# A nanobody against a bacterial MmcQ/YjbR family DNA-binding protein

Target sequence: MTLDGFRRMALGLPEVTEEAHMGHPDFRVRGKIFATLCAPSAEWGMVKLTPEQQDAFVDSAPAVFTPVKGGWGRGGATNVRLRAATARILRPALMTAWSNAAPRSLTAAAGPSTRRPSRSRNRQ

Starting nanobody (VHH): EVQLVESGGGLVQAGGSLGLSCSASGLDIDIHLFGWYRQAPGKQREFVARILVFGFTEYADTVKGRFTISRDNAKNTVYLQMNSLKPEDTAVYYCSSFDDDGRYYWGQGTLVTVSS

Predicted structure:
Amino acid sequence: MTLDGFRRMALGLPEVTEEAHMGHPDFRVRGKIFATLCAPSAEWGMVKLTPEQQDAFVDSAPAVFTPVKGGWGRGGATNVRLRAATARILRPALMTAWSNAAPRSLTAAAGPSTRRPSRSRNRQ
Amino acid sequence: EVQLVESGGGLVQAGGSLGLSCSASGLDIDIHLFGWYRQAPGKQREFVARILVFGFTEYADTVKGRFTISRDNAKNTVYLQMNSLKPEDTAVYYCSSFDDDGRYYWGQGTLVTVSS
């Protein structure tokens, strides 16, 4: 997974914004950070999970996911090794982190995605 | 494209039970998250329940302890078992999915009517 691949995937989630802080992009929904890039280096991302979710992801792909060191990691913050991550492995982690941060009213307010393909670009 | 089909809605007496199901169909897709939402007449759509990858569940406070969400990943199907139903549970229930293209999809809805 490239930096741009991670970035595009995070920004593809509903109402995600990117902010940059001293060369460390972060991704937010309604002001809450759920993911970051480039900390400590360009080889790494981070996703905010619960401790229980972190255990499951680390167990499923230990070459990709490791806890952040210290109290942040004990709280569920999880490093992503970009070189080892595939879209198949990373997407569930980003979606889980996003869902932890996103208010439930956000997804409820979205109109139904019906069988009428008003947005065929959804497949791109 | 992804299509979601809800079933199992109907009329039920207060205190009764009803099981909903929702099947996702389309090309070879992995569904990462399923959810149930509901909309009563004249109200905004509200969250009911969701089930994440690895089976982690979340419920609205108004249904916790009465409703159970589950999924069958092999069938791309999500279920909502509704017990101890109340008239205020009357709504159109919508299934949602969040799939591998990073987009939410929604079904057409199924009506649940709980009579007193």
């Amino acid at each position: 997974m490239t930096l741009d691949g991670f970035r595009r995937m995070a920004l593809g989630l509903p109402e995600v914004t990117e902010e940059a802080h001293m060369g460390h992009p972060d991704f937010r929904v309604r002001g809450k950070i759920f993911a970051t890039l480039c900390a400590p280096s360009a080889e790494w991302g981070m996703v905010k999970l619960t401790p229980e979710q972190q255990d499951a992801f680390v167990d499923s792909a230990p070459a990709v996911f490791t806890p952040v060191k210290g109290g942040w990691g004990r709280g569920g913050a999880t490093n992503v090794r970009l070189r080892a991550a595939t879209a198949r492995i990373l997407r569930p982690a980003l979606m889980t982190a996003w869902s932890n941060a996103a208010p439930r009213s956000l997804t409820a307010a979205a109109g139904p995605s019906t069988r009428r393909p008003s947005r065929s670009r959804n497949r791109q | 494209e992804v299509q979601l089909v809800e079933s199992g809605g109907g009329l039920v007496q207060a205190g009764g039970s009803l099981g909903l199901s929702c099947s996702a169909s389309g090309l070879d897709i992995d569904i990462h998250l399923f959810g149930w939402y509901r909309q009563a007449p004249g109200k905004q759509r509200e969250f009911v329940a969701r089930i994440l990858v690895f089976g982690f569940t979340e419920y609205a406070d108004t249904v916790k302890g009465r409703f159970t969400i589950s999924r069958d990943n092999a069938k791309n199907t999500v279920y909502l078992q509704m017990n101890s139903l109340k008239p205020e549970d009357t709504a159109v229930y919508y299934c949602s999915s969040f799939d591998d293209d990073g987009r939410y999809y929604w079904g057409q809805g199924t009506l649940v009517t709980v009579s007193s």

The site on this MmcQ/YjbR family protein is mostly helical, with one stretch running from target E52 to S60 and another from R88 to A108. Target G12 to P14 and A110 to T114 complete it. Both chains are numbered sequentially, without an antibody numbering scheme, and every substitution is in the binder.

All structures and binding effects described here are computed predictions, not measurements.

## CDR1 and CDR2

Q: What does L33R in CDR1 do to the starting design?

A: Predicted binding is much weaker. Binder L33 only grazes target S99, yet the arginine mutant cannot be placed reliably. There may be no room here for a long, charged side chain.

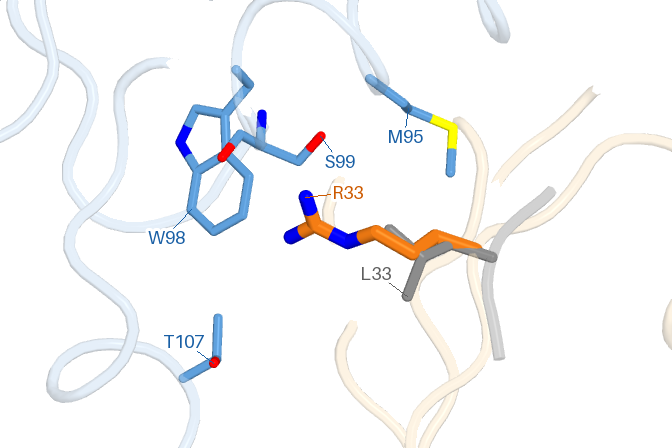
L33R overlaid on the earlier pose near target M95, W98 and S99, with the old side chain gray, the new one orange and target residues blue. The close-ups each come from a single predicted structure, whose polar contacts are dashed; the discussion ignores those that don't recur across predictions.

Q: How does L52S in CDR2 fare?

A: It comes out far behind in the prediction. The leucine rests against target T96, and with serine no dependable pose emerges. Losing nonpolar bulk is a plausible cause.

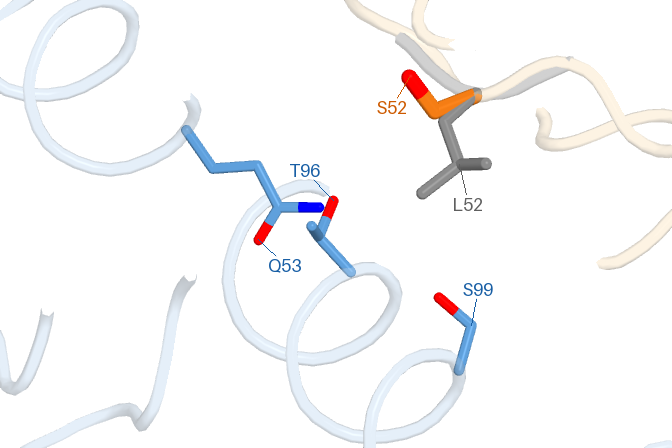
L52S on the earlier pose, with target Q53, T96 and S99.

Q: And R50L, in the same loop?

A: The modelled interface deteriorates sharply, leaving the pose uncertain. Binder R50 lies against target S99 and hydrogen-bonds to its backbone. Leucine removes a positive charge near target R104, but the bond it cannot make probably matters more.

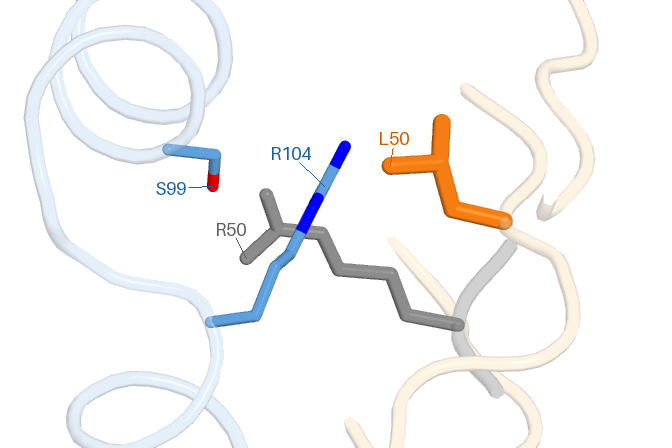
R50L beside target S99 and R104.

Q: What follows from D28I in CDR1?

A: The modelled interface improves greatly, and this mutant becomes the current lead. Neither aspartate nor isoleucine makes a lasting contact with the target. Elsewhere, binder V53 gains target P92 while binder Y104 loses target W98. The effect may be indirect, as these contacts do not explain its size.

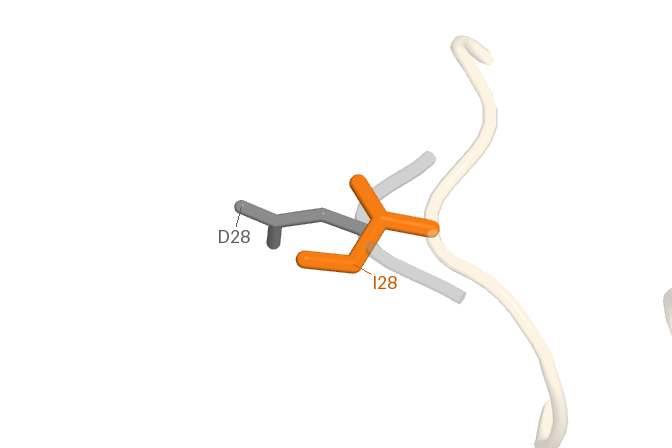
D28I, with no target residue close enough to draw.

Q: What if H32W, L52N, V53L and Y59F are added together?

A: The mutant scores far below the current lead and has no trustworthy pose. Beforehand, binder H32 meets target M95, binder V53 meets target F57 and P92, and the backbone of binder Y59 bonds to target R104. Binder L52 skims target Q53, T96 and S99. Its polar replacement recalls L52S, but no single substitution can be blamed.

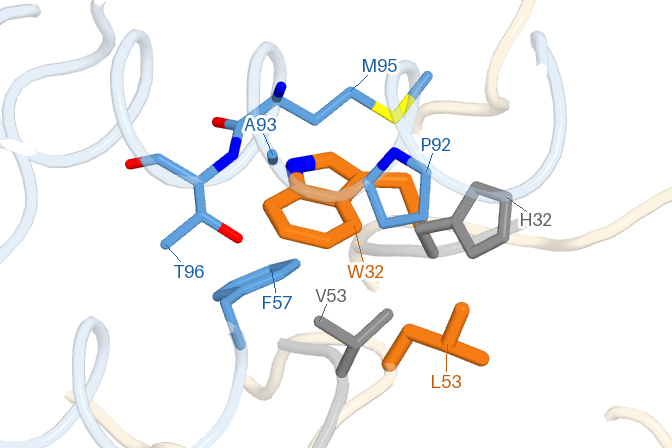
H32W and V53L on the earlier pose, near target F57, P92 and M95.

Q: What does H32N do alone?

A: The modelled interaction gets much weaker. Histidine contacts target M95, and asparagine reaches both M95 and P92. However, binder F98 loses target W98 and binder Y104 loses target T107, so the cost may arise across the interface in CDR3.

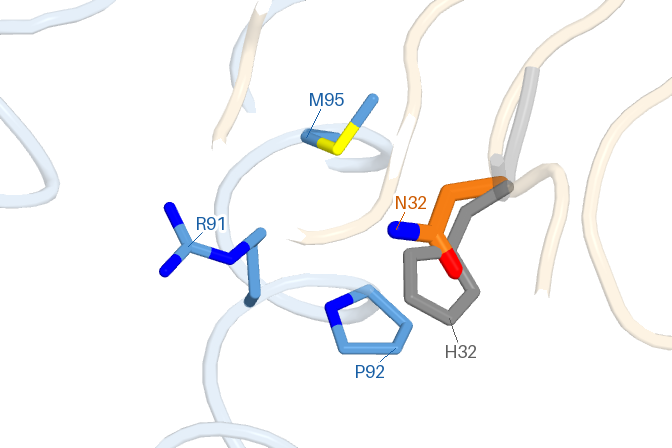
H32N with target R91, P92 and M95.

## CDR3 and its neighbouring loops

Q: How does Y104N in CDR3 compare?

A: It comes out behind in the prediction. The tyrosine packs against target P14, T107 and A110, whereas asparagine only brushes T107 and G111. A broad ring seems to cover this surface better than a small amide.

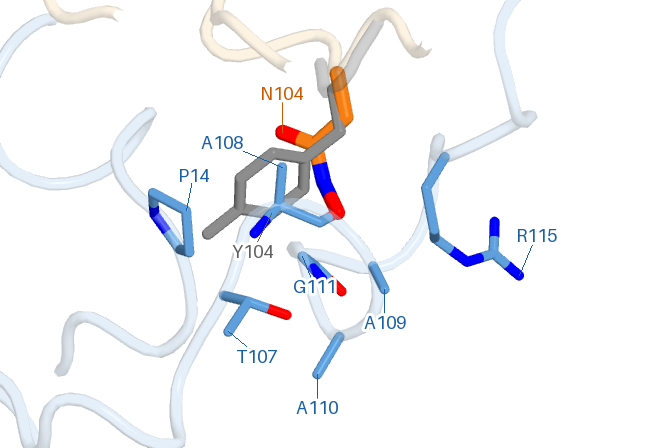
Y104N near target P14, T107, A110 and G111.

Q: What about I29F in CDR1?

A: Predicted binding is weaker. Neither side chain touches the target consistently, so the contacts offer no explanation.

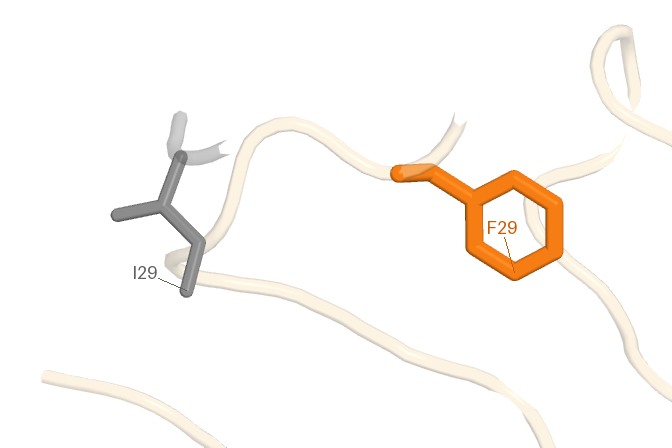
I29F, with the old binder overlaid on the new pose and no target residue near enough to show.

Q: What is the effect of D101S in CDR3?

A: The mutant scores below the current lead. A glancing contact with target G12 gives way to an equally faint one with target R91. Losing a negative charge near that arginine might matter, though the evidence is thin.

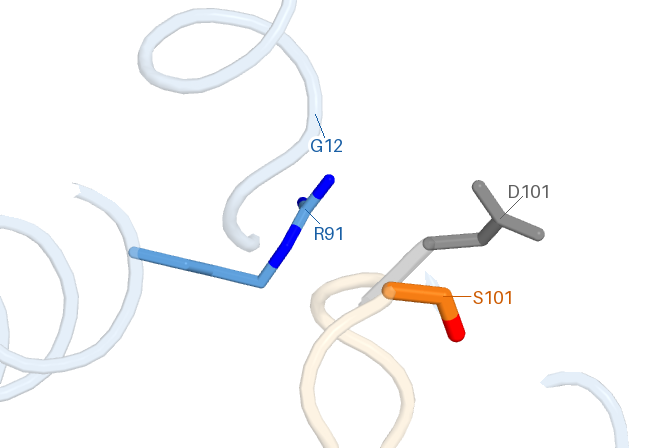
D101S with target G12 and R91.

Q: And G102R, one position along?

A: The modelled interface deteriorates badly. The glycine shares a backbone-to-backbone hydrogen bond with target G12. Arginine instead leans on target G12 and L13 and brings its positive charge close to target R91. The lost bond and the repulsion probably outweigh the added packing.

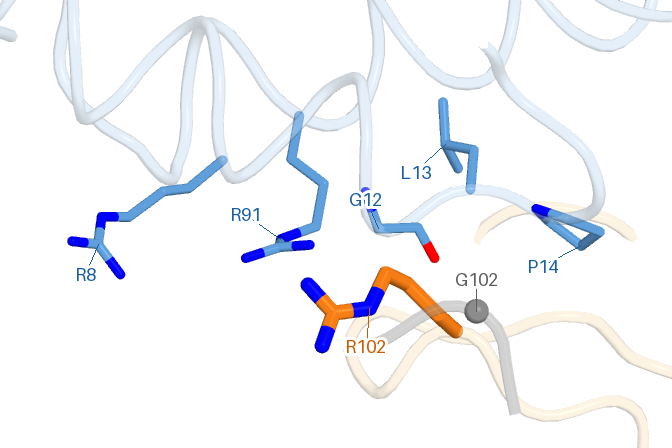
G102R near target G12, L13 and R91.

Q: What happens with V53L, F54D, F98L and Y104W combined?

A: Predicted binding is far weaker, with no convincing placement. All four original side chains provide packing: binder V53 against target F57 and P92; binder F54 against target A56, F57 and S60; binder F98 against target L13, P14, M95 and W98; and binder Y104 against target P14, T107 and A110. Removing two aromatic rings may be costly, but the four effects cannot be separated.

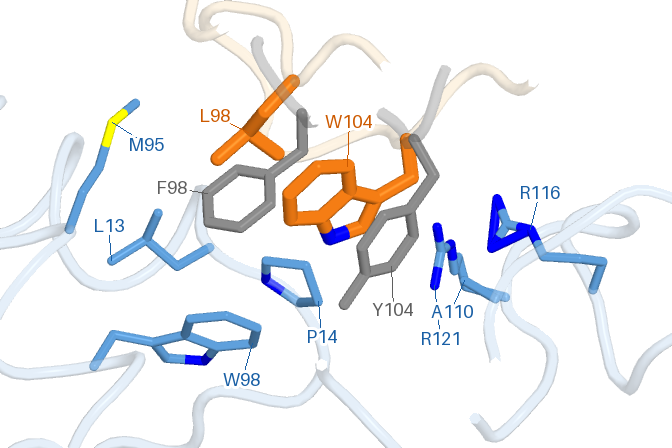
Y104W and F98L among target L13, P14, M95, W98 and A110.

## CDR2 and the target helices

Q: How does L52R fare?

A: It falls far behind in the prediction, and its pose is unresolved. In the current lead, binder L52 only lightly touches target Q53, T96 and S99. Since both serine and arginine do poorly, the position appears to suit a medium-sized nonpolar residue.

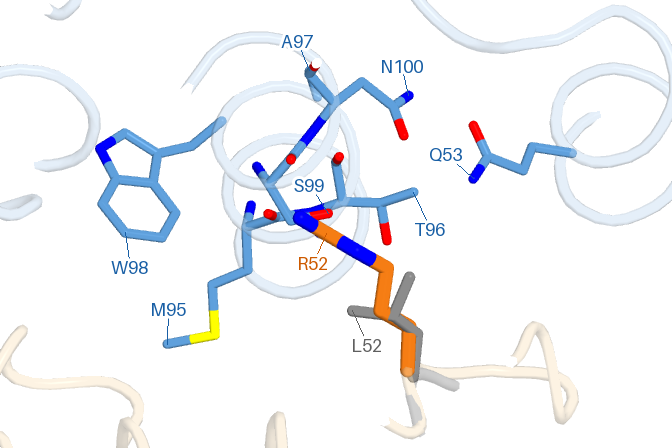
L52R on the earlier pose, near target Q53, T96 and S99.

Q: What does F54E do?

A: The modelled interaction gets much weaker. The phenylalanine lies on target A56, F57 and S60, while the glutamate mutant finds no reliable pose. This largely nonpolar patch probably offers a carboxylate little in return for shedding its water.

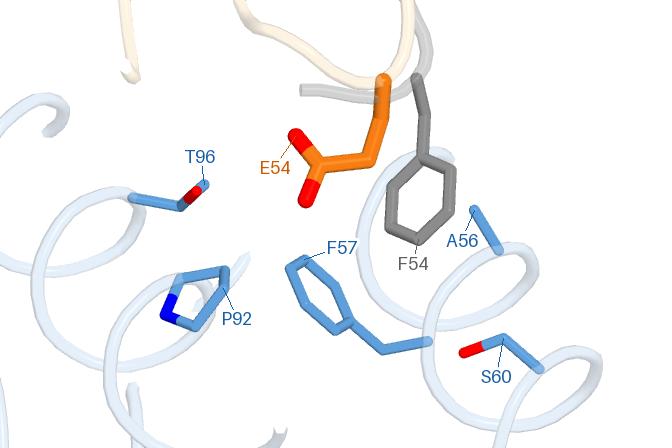
F54E facing target A56, F57 and S60.

Q: What comes of combining F54Y, Y59R, F98P and D101I?

A: The mutant scores far below the current lead and cannot be positioned with confidence. It alters the rings at binder 54 and 98, the residue whose backbone bonds to target R104, and the aspartate near target G12. Proline could distort CDR3 as well as remove packing on target M95 and W98, but its effect is not isolated.

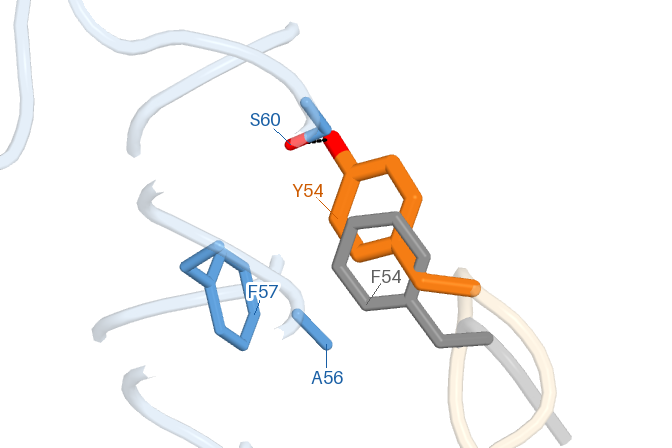
F54Y with target A56, F57 and S60.

## Across the three CDRs

Q: What comes of combining L33F, E58D, D99A and Y104F?

A: Predicted binding is stronger, and all four join D28I in the current lead. Binder F33 packs against target M95 and T96, where leucine only grazed M95 and S99. Binder D58 keeps the salt bridge to target R104, and binder A99, like the aspartate, just brushes target M95. Binder F104 only skims target T107 in this model, and binder V53 loses target P92. Fuller packing at position 33 may help, but the credit belongs to the set.

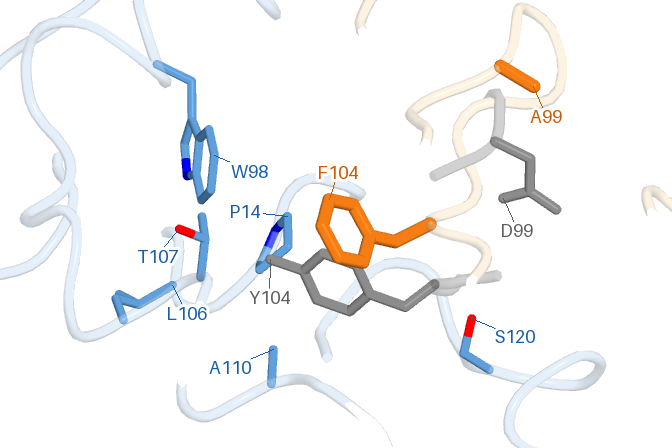
Y104F and D99A near target P14, W98, T107 and A110.

Q: What does H32S do in this setting?

A: The modelled interaction gets stronger, and the substitution is carried into the current lead. Serine gives up histidine's contacts with target P92 and M95, while binder I31 and V53 both gain contact with P92. A very small residue may let these neighbours settle closer. Asparagine, also smaller than histidine, did poorly, although it is larger than serine and was tried before the last four substitutions.

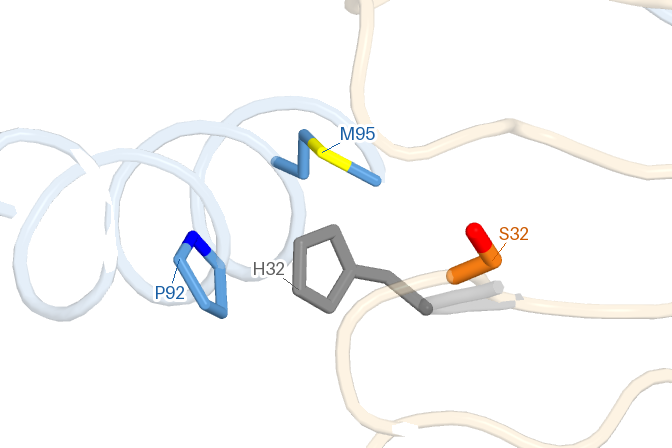
H32S beside target P92 and M95.

Q: How does D58V in CDR2 compare?

A: It comes out far behind in the prediction. In the current lead's model the aspartate makes only marginal contact with target R104, and valine packs against it. However, binder Y59 loses its backbone bond to that arginine, and binder R50 trades its packing and backbone bond at target S99 for a different hydrogen bond to that residue. An acidic side chain may help by offsetting the neighbouring charges of binder R50 and target R104.

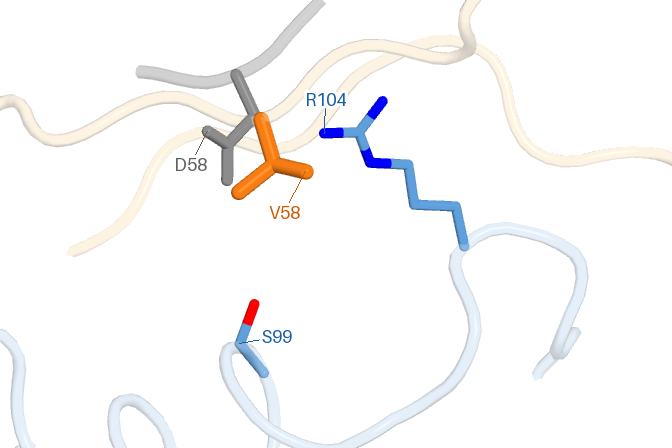
D58V with target S99 and R104.

Q: And F104S in CDR3?

A: The modelled interface deteriorates greatly. In the current lead the ring sits against target P14, W98 and T107, whereas serine holds no steady contact. Also lost are the salt bridge from binder D30 to target R88, the hydrogen bond from binder Y37 to target T107, and the packing of binder F98 on target L13. Binder K64 also comes near the like-charged target R104. Together with Y104N, this suggests that a ring here helps seat the binder.

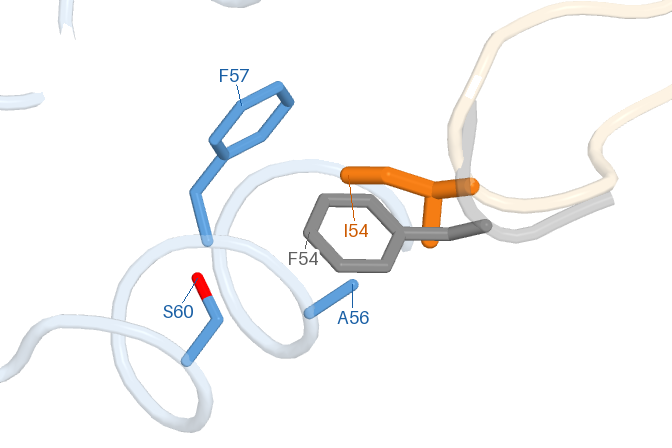
F54I with target A56, F57 and S60.



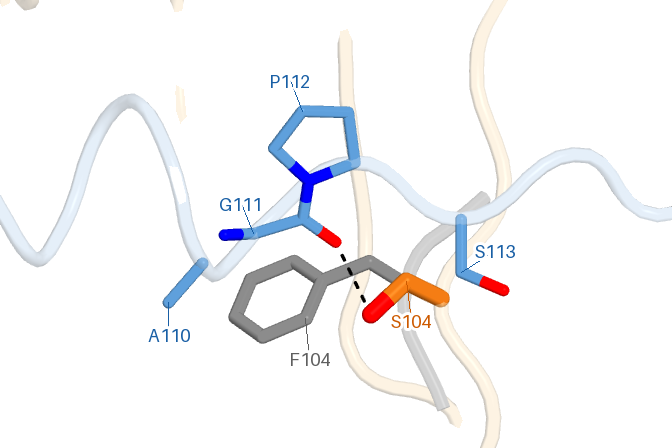
F104S, with the old binder overlaid on the new pose, near target A110, G111, P112 and S113.

Q: What about F54I in CDR2, tried on the same current lead just before F104S?

A: Predicted binding is much weaker. Phenylalanine spans target A56, F57 and S60, but isoleucine reaches only F57. Binder F33 gains target P92, while binder V53 loses target F57 and binder W106 loses target T107. Nonpolar character alone seems insufficient without the ring's breadth.

## The whole interface

The best design carries D28I, H32S, L33F, E58D, D99A and Y104F. It scores far above the start, and its interface is predicted with confidence.

Final sequence: EVQLVESGGGLVQAGGSLGLSCSASGLIIDISFFGWYRQAPGKQREFVARILVFGFTDYADTVKGRFTISRDNAKNTVYLQMNSLKPEDTAVYYCSSFADDGRFYWGQGTLVTVSS

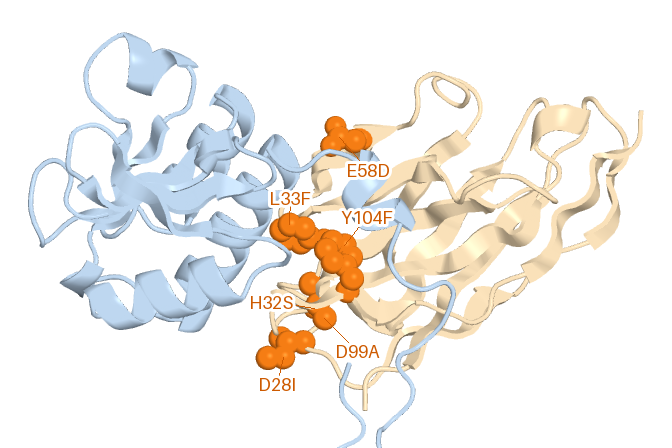
The final complex, with the target pale blue, the binder pale orange and the side chains that differ from the start as orange spheres.

The predictions favor aromatic side chains on the target's nonpolar patches: binder F54 on target A56 and F57, and binder F98 and F104 around target P14 and W98. Single substitutions support this at 54 and 104, whereas F98, and F33 on target M95 and T96, rest on contacts and combined mutants. Binder I31 and V53 cover target P92, and framework residues Y37, R45 and W106 hold the target stretch from T107 to S113.

Among polar features, the predictions favor binder R50 bonded to target S99, an acidic residue at binder 58 near target R104, and retaining binder D101 and G102. They also prefer isoleucine at binder 28, serine at 32 and leucine at 52, despite little direct contact. They argue against arginine at binder 33, 52 or 102, glutamate or isoleucine at 54, and small polar side chains at 52 or 104.